Changing a Minibinder Against a MaoC Family Dehydratase

The target is a MaoC family dehydratase from Chloroflexota.

Target sequence: MKPIYFEDIELHEKKTAGEYPVSKEEVIAFARKWDPQLFHVDEEAAKASPYGGLIASAAHTVAISFWLLNRAGKGIQALGGAGWEKMKLIHPVRPGDRLSLVMECIEKRESRSKPDRGIVRHAVTVRNQEGLPVTTFETITLVKRRPSPSEDPPSAHT

Starting binder sequence: DSDEEEIEKIRKNFYKELKPFLLKVFGGTEKRRKFIEETLKELEEKKLDEQQAFFSFLEKFEKFLN

Predicted complex (target, then binder):
């Protein structure tokens, strides 16, 4: 694993992940557990609905988005996540879709009170195979600064 | 100090945004609304990150449905 520290993240830098293939089976299975509306679990009922076919639960789409985000951000030396903001669900996800993610650093600043970290905001867009956005949101992460050569391991200083 | 206040403010804002999202997706009855609100209160007290909070809610909601 190649560590990515606060100094390594550049404003407007983009990172990507994908593709995540969405199967009909996983759409139905997820929804049966957590969101068992007919248009998520019953293909014939879904065809009769305003959606015209099965769609994934919105919660399923968010779960896939986190799976992709963790892959795009692999190696980022996070001290902790603070949350998401501005979550939007734009286009439904359907069986057969292939989802990909772009995360872009849109703000970064150094901590003024703790020299070991910075605060980084990323804009996240998840798109299907046709380039249509399915979900957008922003994440806020505390990212460790590059340790000095003399800095001890974290467990030695807790 | 100011960083801890900023982190706490961001976390509070996250839960303010998570609540209407979950109500929109899973709400629809008074029983579900009450469960969502109570569960989010509990999760916020545990200082979980956003992914932990989201998946912990799903786990609890599945048990509530069954």
């Amino acid at each position: 694993m190649k560590p990515i520290y606060f100094e390594d993240i550049e404003l407007h830098e983009k990172k990507t992940a994908g593709e995540y293939p969405v199967s009909k089976e996983e759409v139905i299975a997820f929804a049966r557990k957590w969101d068992p509306q007919l248009f998520h679990v019953d293909e014939e009922a879904a065809k009769a609905s305003p959606y015209g076919g099965l769609i994934a639960s919105a919660a399923h789409t968010v779960a896939i988005s986190f799976w992709l985000l963790n892959r795009a951000g692999k190696g980022i030396q996070a001290l902790g996540g603070a949350g998401w903001e501005k979550m939007k669900l734009i286009h439904p996800v359907r069986p057969g879709d292939r989802l990909s993610l772009v995360m872009e650093c849109i703000e970064k600043r150094e901590s003024r009170s703790k020299p070991d970290r910075g605060i980084v905001r990323h804009a996240v867009t998840v798109r299907n195979q046709e380039g249509l956005p399915v979900t957008t949101f922003e994440t806020i992460t505390l990212v460790k600064r590059r340790p000095s050569p003399s800095e001890d391991p974290p467990s030695a200083h807790t | 100090d100011s960083d801890e206040e900023e982190i706490e403010k961001i976390r509070k804002n996250f839960y303010k945004e998570l609540k209407p999202f979950l109500l929109k997706v899973f709400g629809g009855t008074e029983k579900r609304r009450k469960f969502i609100e109570e569960t989010l209160k509990e999760l916020e007290e545990k200082k979980l990150d956003e992914q932990q909070a989201f998946f912990s809610f799903l786990e609890k909601f599945e048990k509530f449905l069954n």

All structures and binding outcomes here are computed predictions, unconfirmed by measurement.

Q: Would changing the binder's Phe55 to Met likely compromise its hold on the target?

A: Yes, the predicted hold weakens. Phe55, on helix 3, rests against the target's Ala63 and Phe66, whereas Met finds no lasting partner. A broad, rigid ring probably covers this nonpolar patch better than a flexible chain. The starting design remains the incumbent, the best so far, on which the next candidate is built.

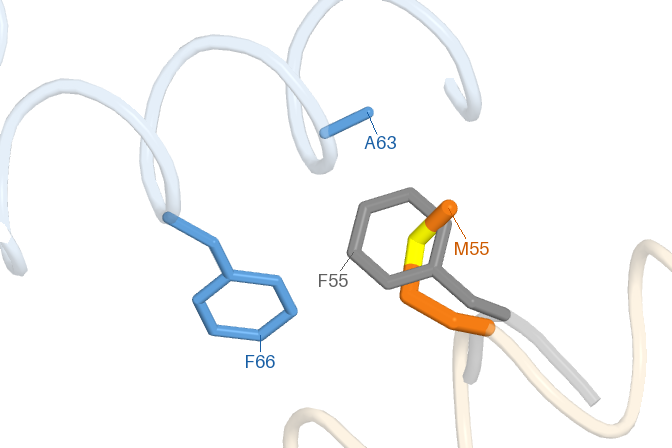
Phe55 to Met beside target Ala63 and Phe66, with the old side chain in gray, the new one in orange and target residues in blue. Throughout, dashed lines are the polar contacts of just the one model drawn; the description keeps to bonds found in a majority of the models.

Q: Changing Leu18 to Phe would impair recognition of the target. True?

A: Not true; recognition is predicted to improve. Both residues reach from helix 1 to the target's Trp84, but an aromatic ring may fit its flat indole more fully. The binder's Glu50 also gains a hydrogen bond to the backbone of target Gly83. This candidate becomes the incumbent.

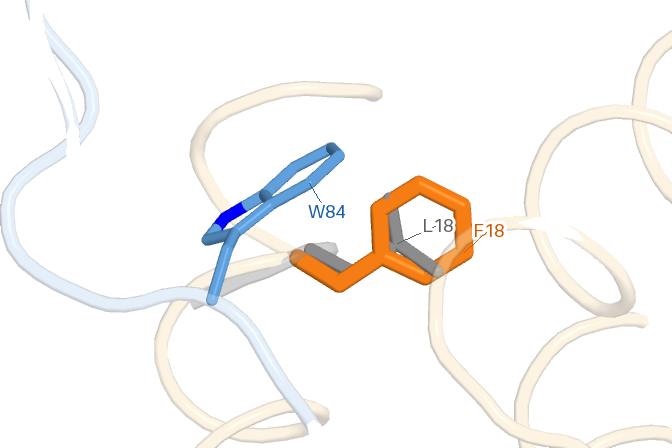
Leu18 to Phe beside target Trp84.

Q: Is a candidate with Glu17 to Gln, Val25 to Ile and Asp49 to Ser better, worse or the same as the incumbent?

A: About the same, in predicted binding. On helix 1, Gln17 keeps Glu's contact with target Glu85 and its hydrogen bond to the backbone of Lys86, a bond that needs no charge. Ile25, like Val, meets target Ala58. In a loop, Ser49 only grazes target Gly81, where Asp sits more snugly. None of the changes is kept.

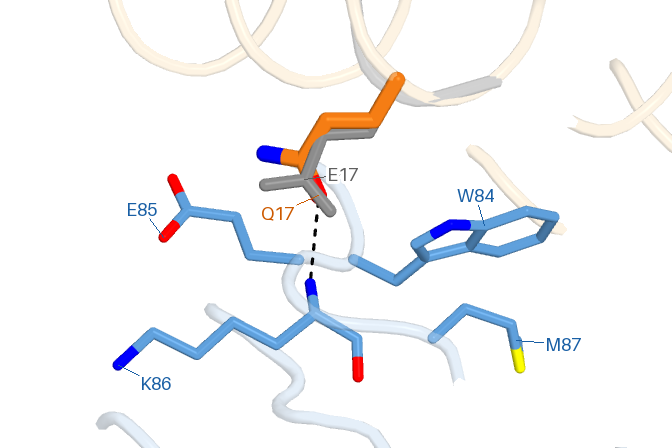
Glu17 to Gln with target Trp84, Glu85, Lys86 and Met87.

Q: What is the expected binding outcome of Phe26 to Leu with Glu50 to Leu?

A: Likely much impaired relative to the incumbent. On helix 1, Leu26 keeps Phe's contact with target Asp35 but loses Ala59. On helix 3, Leu50 still meets target Phe66 and Trp84, but its side chain cannot hydrogen-bond to the Gly83 backbone. The binder's Ile10 and Phe14 also lose touch with target Ala82 and Gly83, suggesting a looser fit along that strand. This candidate alone cannot divide the blame, and both changes are dropped.

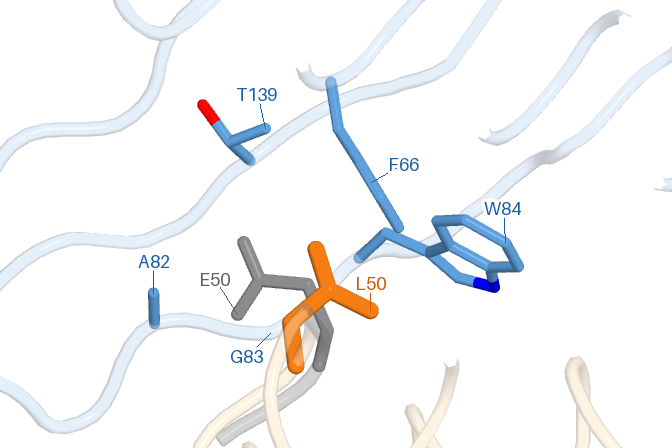
Glu50 to Leu with target Phe66, Gly83, Trp84 and Thr139.

Q: Does Ser2 to Asp affect how the binder binds the target?

A: It doesn't appear to; predicted binding is about level. Ser2, at the start of helix 1, only brushes target Ser113, and Asp has no consistent contact, so there seems little to lose. The incumbent stays.

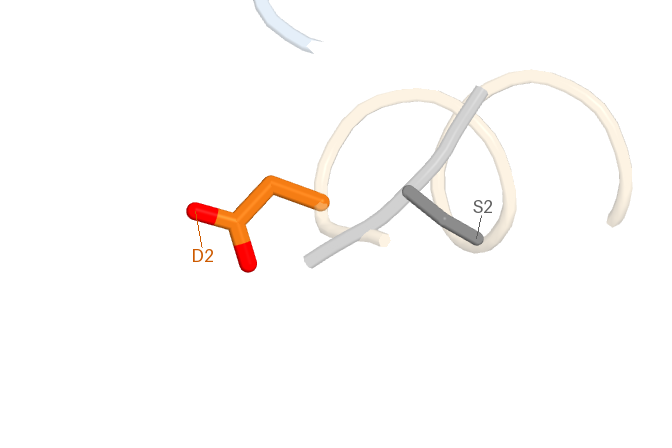
Ser2 to Asp, with the old binder laid onto the new pose and no target residue near enough to draw.

Q: Would Ser2 to Asp together with Gly28 to Tyr likely compromise the binder's hold?

A: Unlikely; the hold is predicted to tighten. Gly28, in a loop, has no lasting contact, while Tyr reaches target Gln37. Asp2 now forms a salt bridge with target Arg112, and the binder's Asp1 and Phe26 pick up target Ser113 and Trp34, respectively. Since Asp2 alone makes little difference, the added ring probably drives the gain, though the changes may cooperate. Both enter the incumbent.

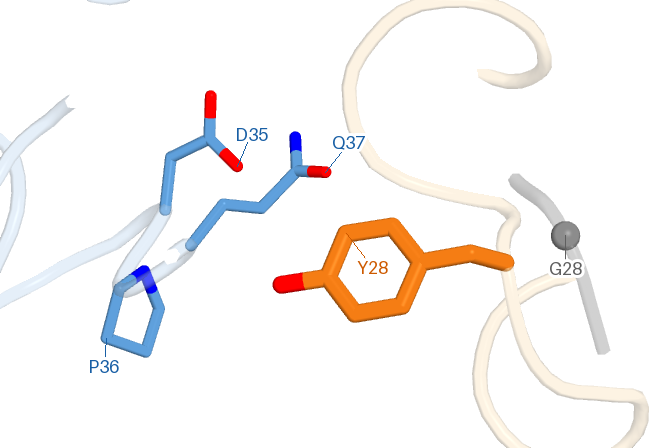
Gly28 to Tyr with target Asp35, Pro36 and Gln37.

Q: Phe14 to Tyr with Phe18 to Arg would impair recognition of the target. True?

A: True, predicted recognition is severely impaired. Both Phe rings on helix 1 lie against target Trp84. Tyr14 retains only target Gly83, and Arg18 makes no lasting contact. Adding a hydroxyl and a charge plausibly breaks up this aromatic cluster, though their separate costs are unknown. Neither is kept.

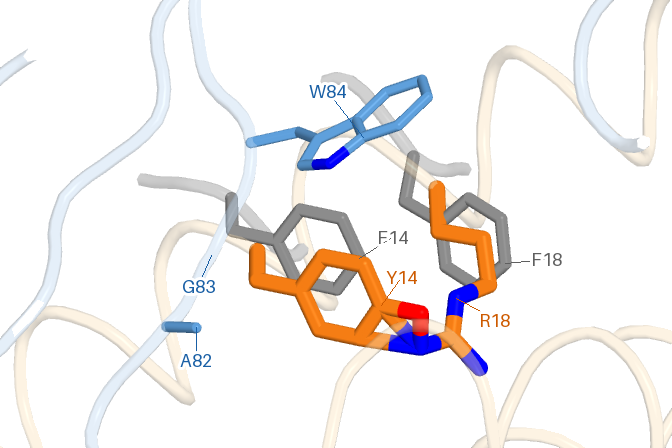
Phe14 to Tyr and Phe18 to Arg with target Ala82, Gly83 and Trp84.

Q: Is a candidate with Ile7 to Leu, Phe26 to Val and Phe61 to Ile better, worse or the same as the incumbent?

A: Far worse, in predicted binding. Position 7 on helix 1 still meets target Leu142, and position 61 on helix 3 still meets target Trp34. Val26, however, keeps only target Asp35, losing Trp34 and Ala59. Replacing both rings with smaller, branched side chains may leave the Trp34 region poorly covered, but no change is isolated. The incumbent stays.

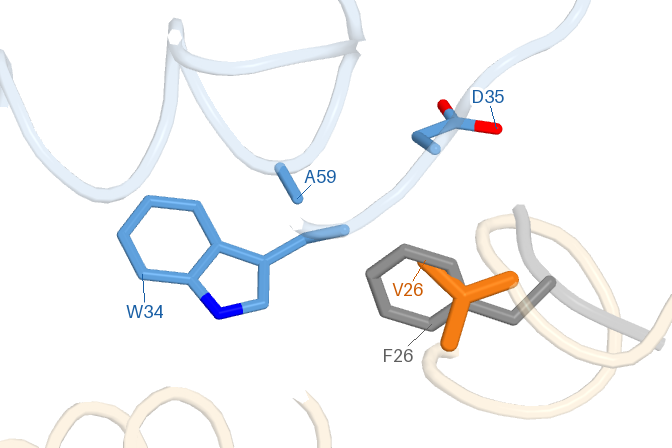
Phe26 to Val with target Trp34, Asp35 and Ala59.

Q: What binding outcome is expected from Phe14 to Tyr with Phe54 to Tyr?

A: Likely impaired relative to the incumbent. Tyr14 keeps target Gly83 and Trp84 this time. On helix 3, Tyr54 keeps target Val62, Ala63 and Phe66, but trades nonpolar contact with Ala59 for a hydrogen bond to its backbone. The contacts hardly explain the decline; perhaps taking the hydroxyls out of water costs more than that bond repays. Both positions stay Phe.

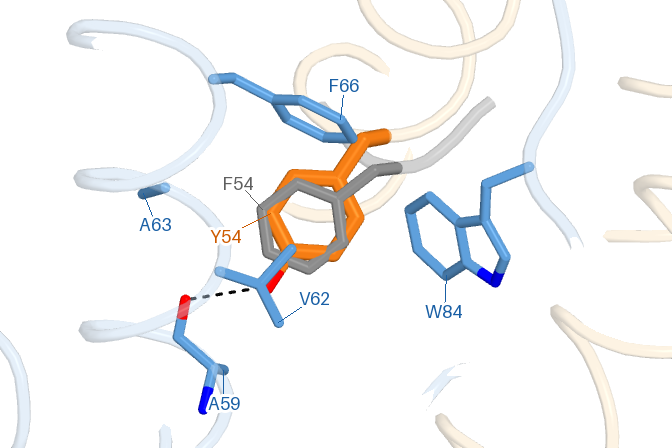
Phe54 to Tyr with target Ala59, Val62, Ala63, Phe66 and Trp84.

Q: Do Arg32 to Gly and Asp49 to Ser together affect binding?

A: They don't appear to, by prediction. Arg32, on helix 2, only skims target Trp34 and Pro36, and Gly gives that up. Ser49 takes Asp's place against target Gly81. The binder's Phe26 and Phe61 lose target Trp34 while its Leu65 gains target Pro36, with no evident net effect. Neither change is carried forward.

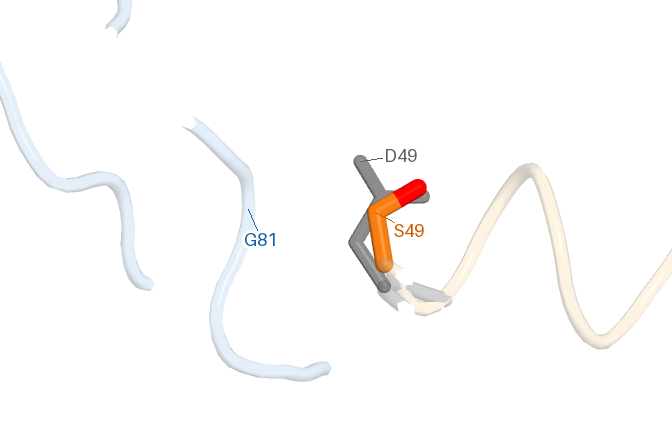
Asp49 to Ser beside target Gly81.

Q: Would Glu50 to Gln with Leu58 to Phe likely compromise the binder's hold?

A: Yes, the predicted hold weakens greatly. Gln50 preserves most of Glu's contacts, including the bond to the target's Gly83 backbone, but lacks its hydrogen bond to target Thr139. On helix 3, Phe58 still meets target Phe30 and Trp34 and adds Ala59, yet the hydrogen bond between its own backbone and Trp34 disappears. The lost bonds may outweigh the added contact, and either change could be responsible. Both are dropped.

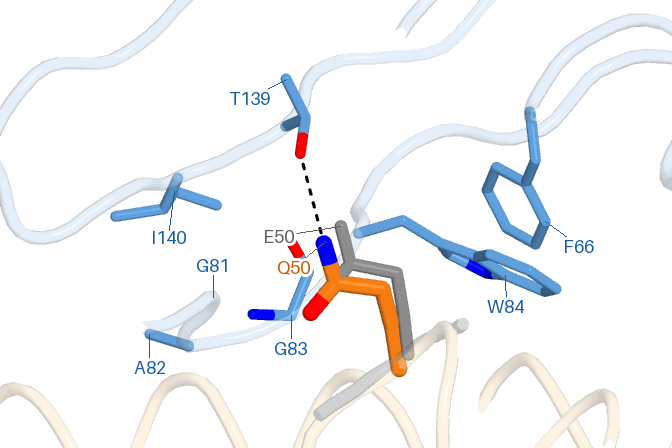
Glu50 to Gln with target Phe66, Gly83, Trp84 and Thr139.

Q: Pro20 to Ala, Thr29 to Ser and Phe61 to Tyr would together impair recognition. True?

A: Not true; recognition is expected to improve. Positions 20, in helix 1, and 29, in a loop, have no lasting target contact before or after, and Tyr61 meets target Trp34 as Phe does. The binder's Asn13 gains a hydrogen bond to target Glu85, while its Glu62 loses a salt bridge to target Lys33. These contacts leave the gain unexplained. Removing a proline may steady the helix, but that change is not isolated. All three enter the incumbent.

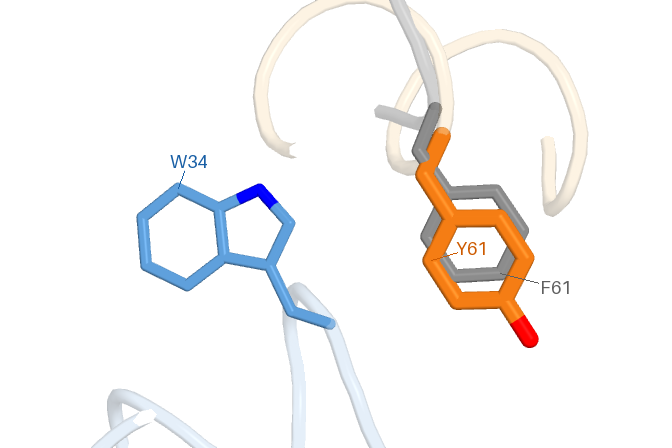
Phe61 to Tyr beside target Trp34.

Q: Is a candidate with Phe21 to Leu, Phe26 to Val and Glu50 to Trp better, worse or the same as the incumbent?

A: Far worse, in modelled binding. On helix 1, Leu21 keeps target Leu89 but trades Val62 for Trp84 and Met87. Val26 loses target Ala59 and scarcely reaches Asp35. Trp50 spreads onto target Phe66, Leu69 and Gly81, gaining a backbone hydrogen bond to Gly81 but losing Glu's bonds to Gly83 and Thr139. Its bulk may displace helix 3, since the binder's Gln51 and Phe54 also lose contacts, though the other changes could contribute. The incumbent stays.

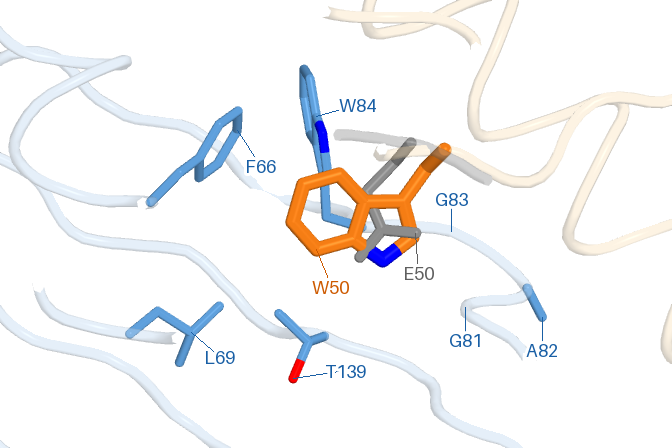
Glu50 to Trp with target Phe66, Leu69, Gly81, Gly83, Trp84 and Thr139.

Q: Does Asp2 to Ile affect how the binder binds the target?

A: Apparently not; computed binding is comparable. In this design either residue only grazes target Arg112, which fits a peripheral, tolerant position. The binder's Glu50 loses its hydrogen bond to target Thr139, hinting that this bond is not essential by itself. Asp2 stays.

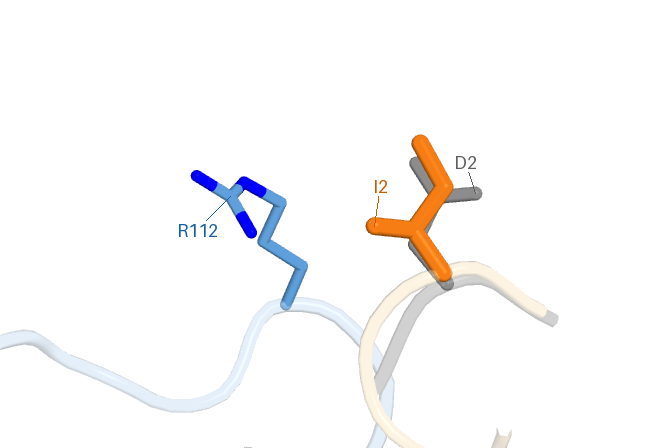
Asp2 to Ile beside target Arg112.

Q: Would Phe26 to Leu alone likely compromise the binder's hold?

A: Unlikely; the predicted hold stays about the same. Leu again keeps target Asp35 and loses Ala59, so the ring seems dispensable. That points to Glu50 to Leu as the costly part of the earlier pairing, although the incumbent has changed since then. Phe26 stays.

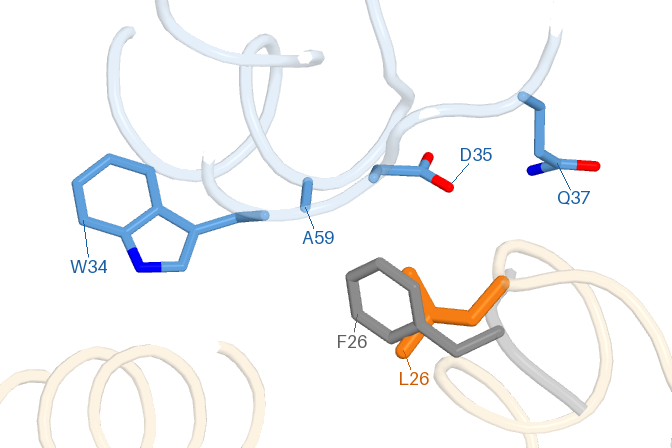
Phe26 to Leu with target Trp34, Asp35, Gln37 and Ala59.

Q: What is the expected binding outcome of Phe54 to Tyr with Leu58 to Ala?

A: Likely impaired relative to the incumbent. Tyr54 again bonds to the backbone of target Ala59, and also reaches Trp84. Ala58 loses target Phe30 and the backbone hydrogen bond to Trp34, which it now hardly reaches. The short side chain probably leaves a gap, but Tyr54 may share the blame. Neither is kept.

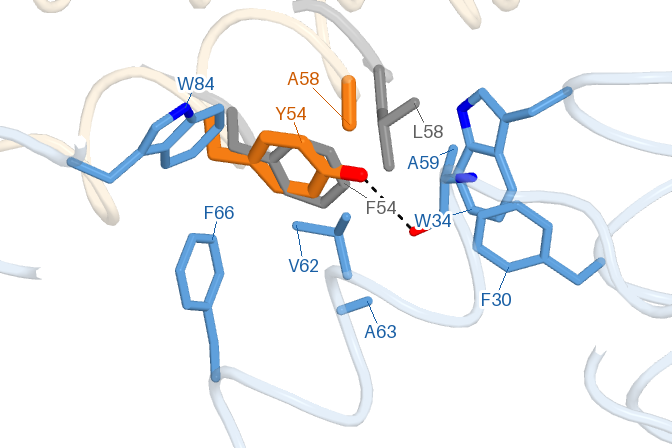
Phe54 to Tyr and Leu58 to Ala with target Phe30, Trp34, Ala59, Phe66 and Trp84.

Q: Do Asp49 to Phe and Phe54 to Trp together affect binding?

A: They seem to: predicted binding weakens. Asp49 sits against target Gly81, whereas Phe only brushes Gly81 and Ala82. Trp54 gains target Trp84 but loses Ala63. Nearby, the binder's Glu50 loses its bond to the target's Gly83 backbone, and Leu58 loses target Phe30. The larger ring at 54 may push its neighbours out of place, though the changes are not separated. The incumbent stays.

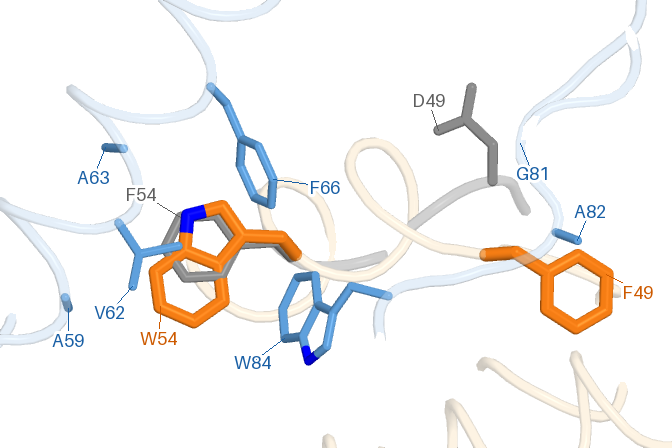
Phe54 to Trp and Asp49 to Phe with target Ala59, Val62, Ala63, Phe66, Gly81 and Trp84.

The best design overall carries Ser2 to Asp, Leu18 to Phe, Pro20 to Ala, Gly28 to Tyr, Thr29 to Ser and Phe61 to Tyr. It is predicted to bind far better than the start, with a confidently modelled interface.

Final binder sequence: DDDEEEIEKIRKNFYKEFKAFLLKVFGYSEKRRKFIEETLKELEEKKLDEQQAFFSFLEKYEKFLN

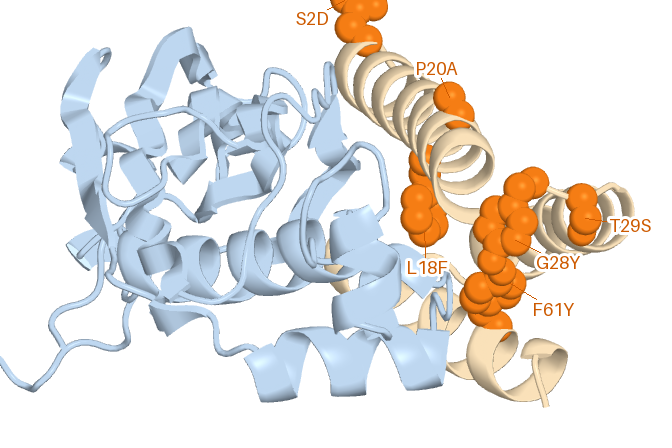
The whole final complex, with the target in pale blue, the binder in pale orange and side chains that differ from the start as orange spheres.

The predictions favor a binder that covers the target's aromatic residues with nonpolar side chains of matching size. That means Phe14 and Phe18 against target Trp84, Phe54 and Phe55 around target Ala63 and Phe66, and Leu58 against target Phe30 and Trp34. They also favor Glu50, bonded to the target's Gly83 backbone, and probably Tyr28 reaching target Gln37 and a ring at 61 beside target Trp34. Single changes support the choices at 18 and 55; the rest are inferred from combinations.

Binder position 2 appears tolerant, as do 17, 25, 32 and 49 to the changes in the level candidates, and 26 accepts Leu. The predictions weigh against Met55, and against candidates that bring a hydroxyl or charge to 14 or 18, shrink 26 to Val, replace Glu50, enlarge Phe54 or resize Leu58. Reaching more of the target does not reliably help when the existing fit and backbone hydrogen bonds are lost along the way.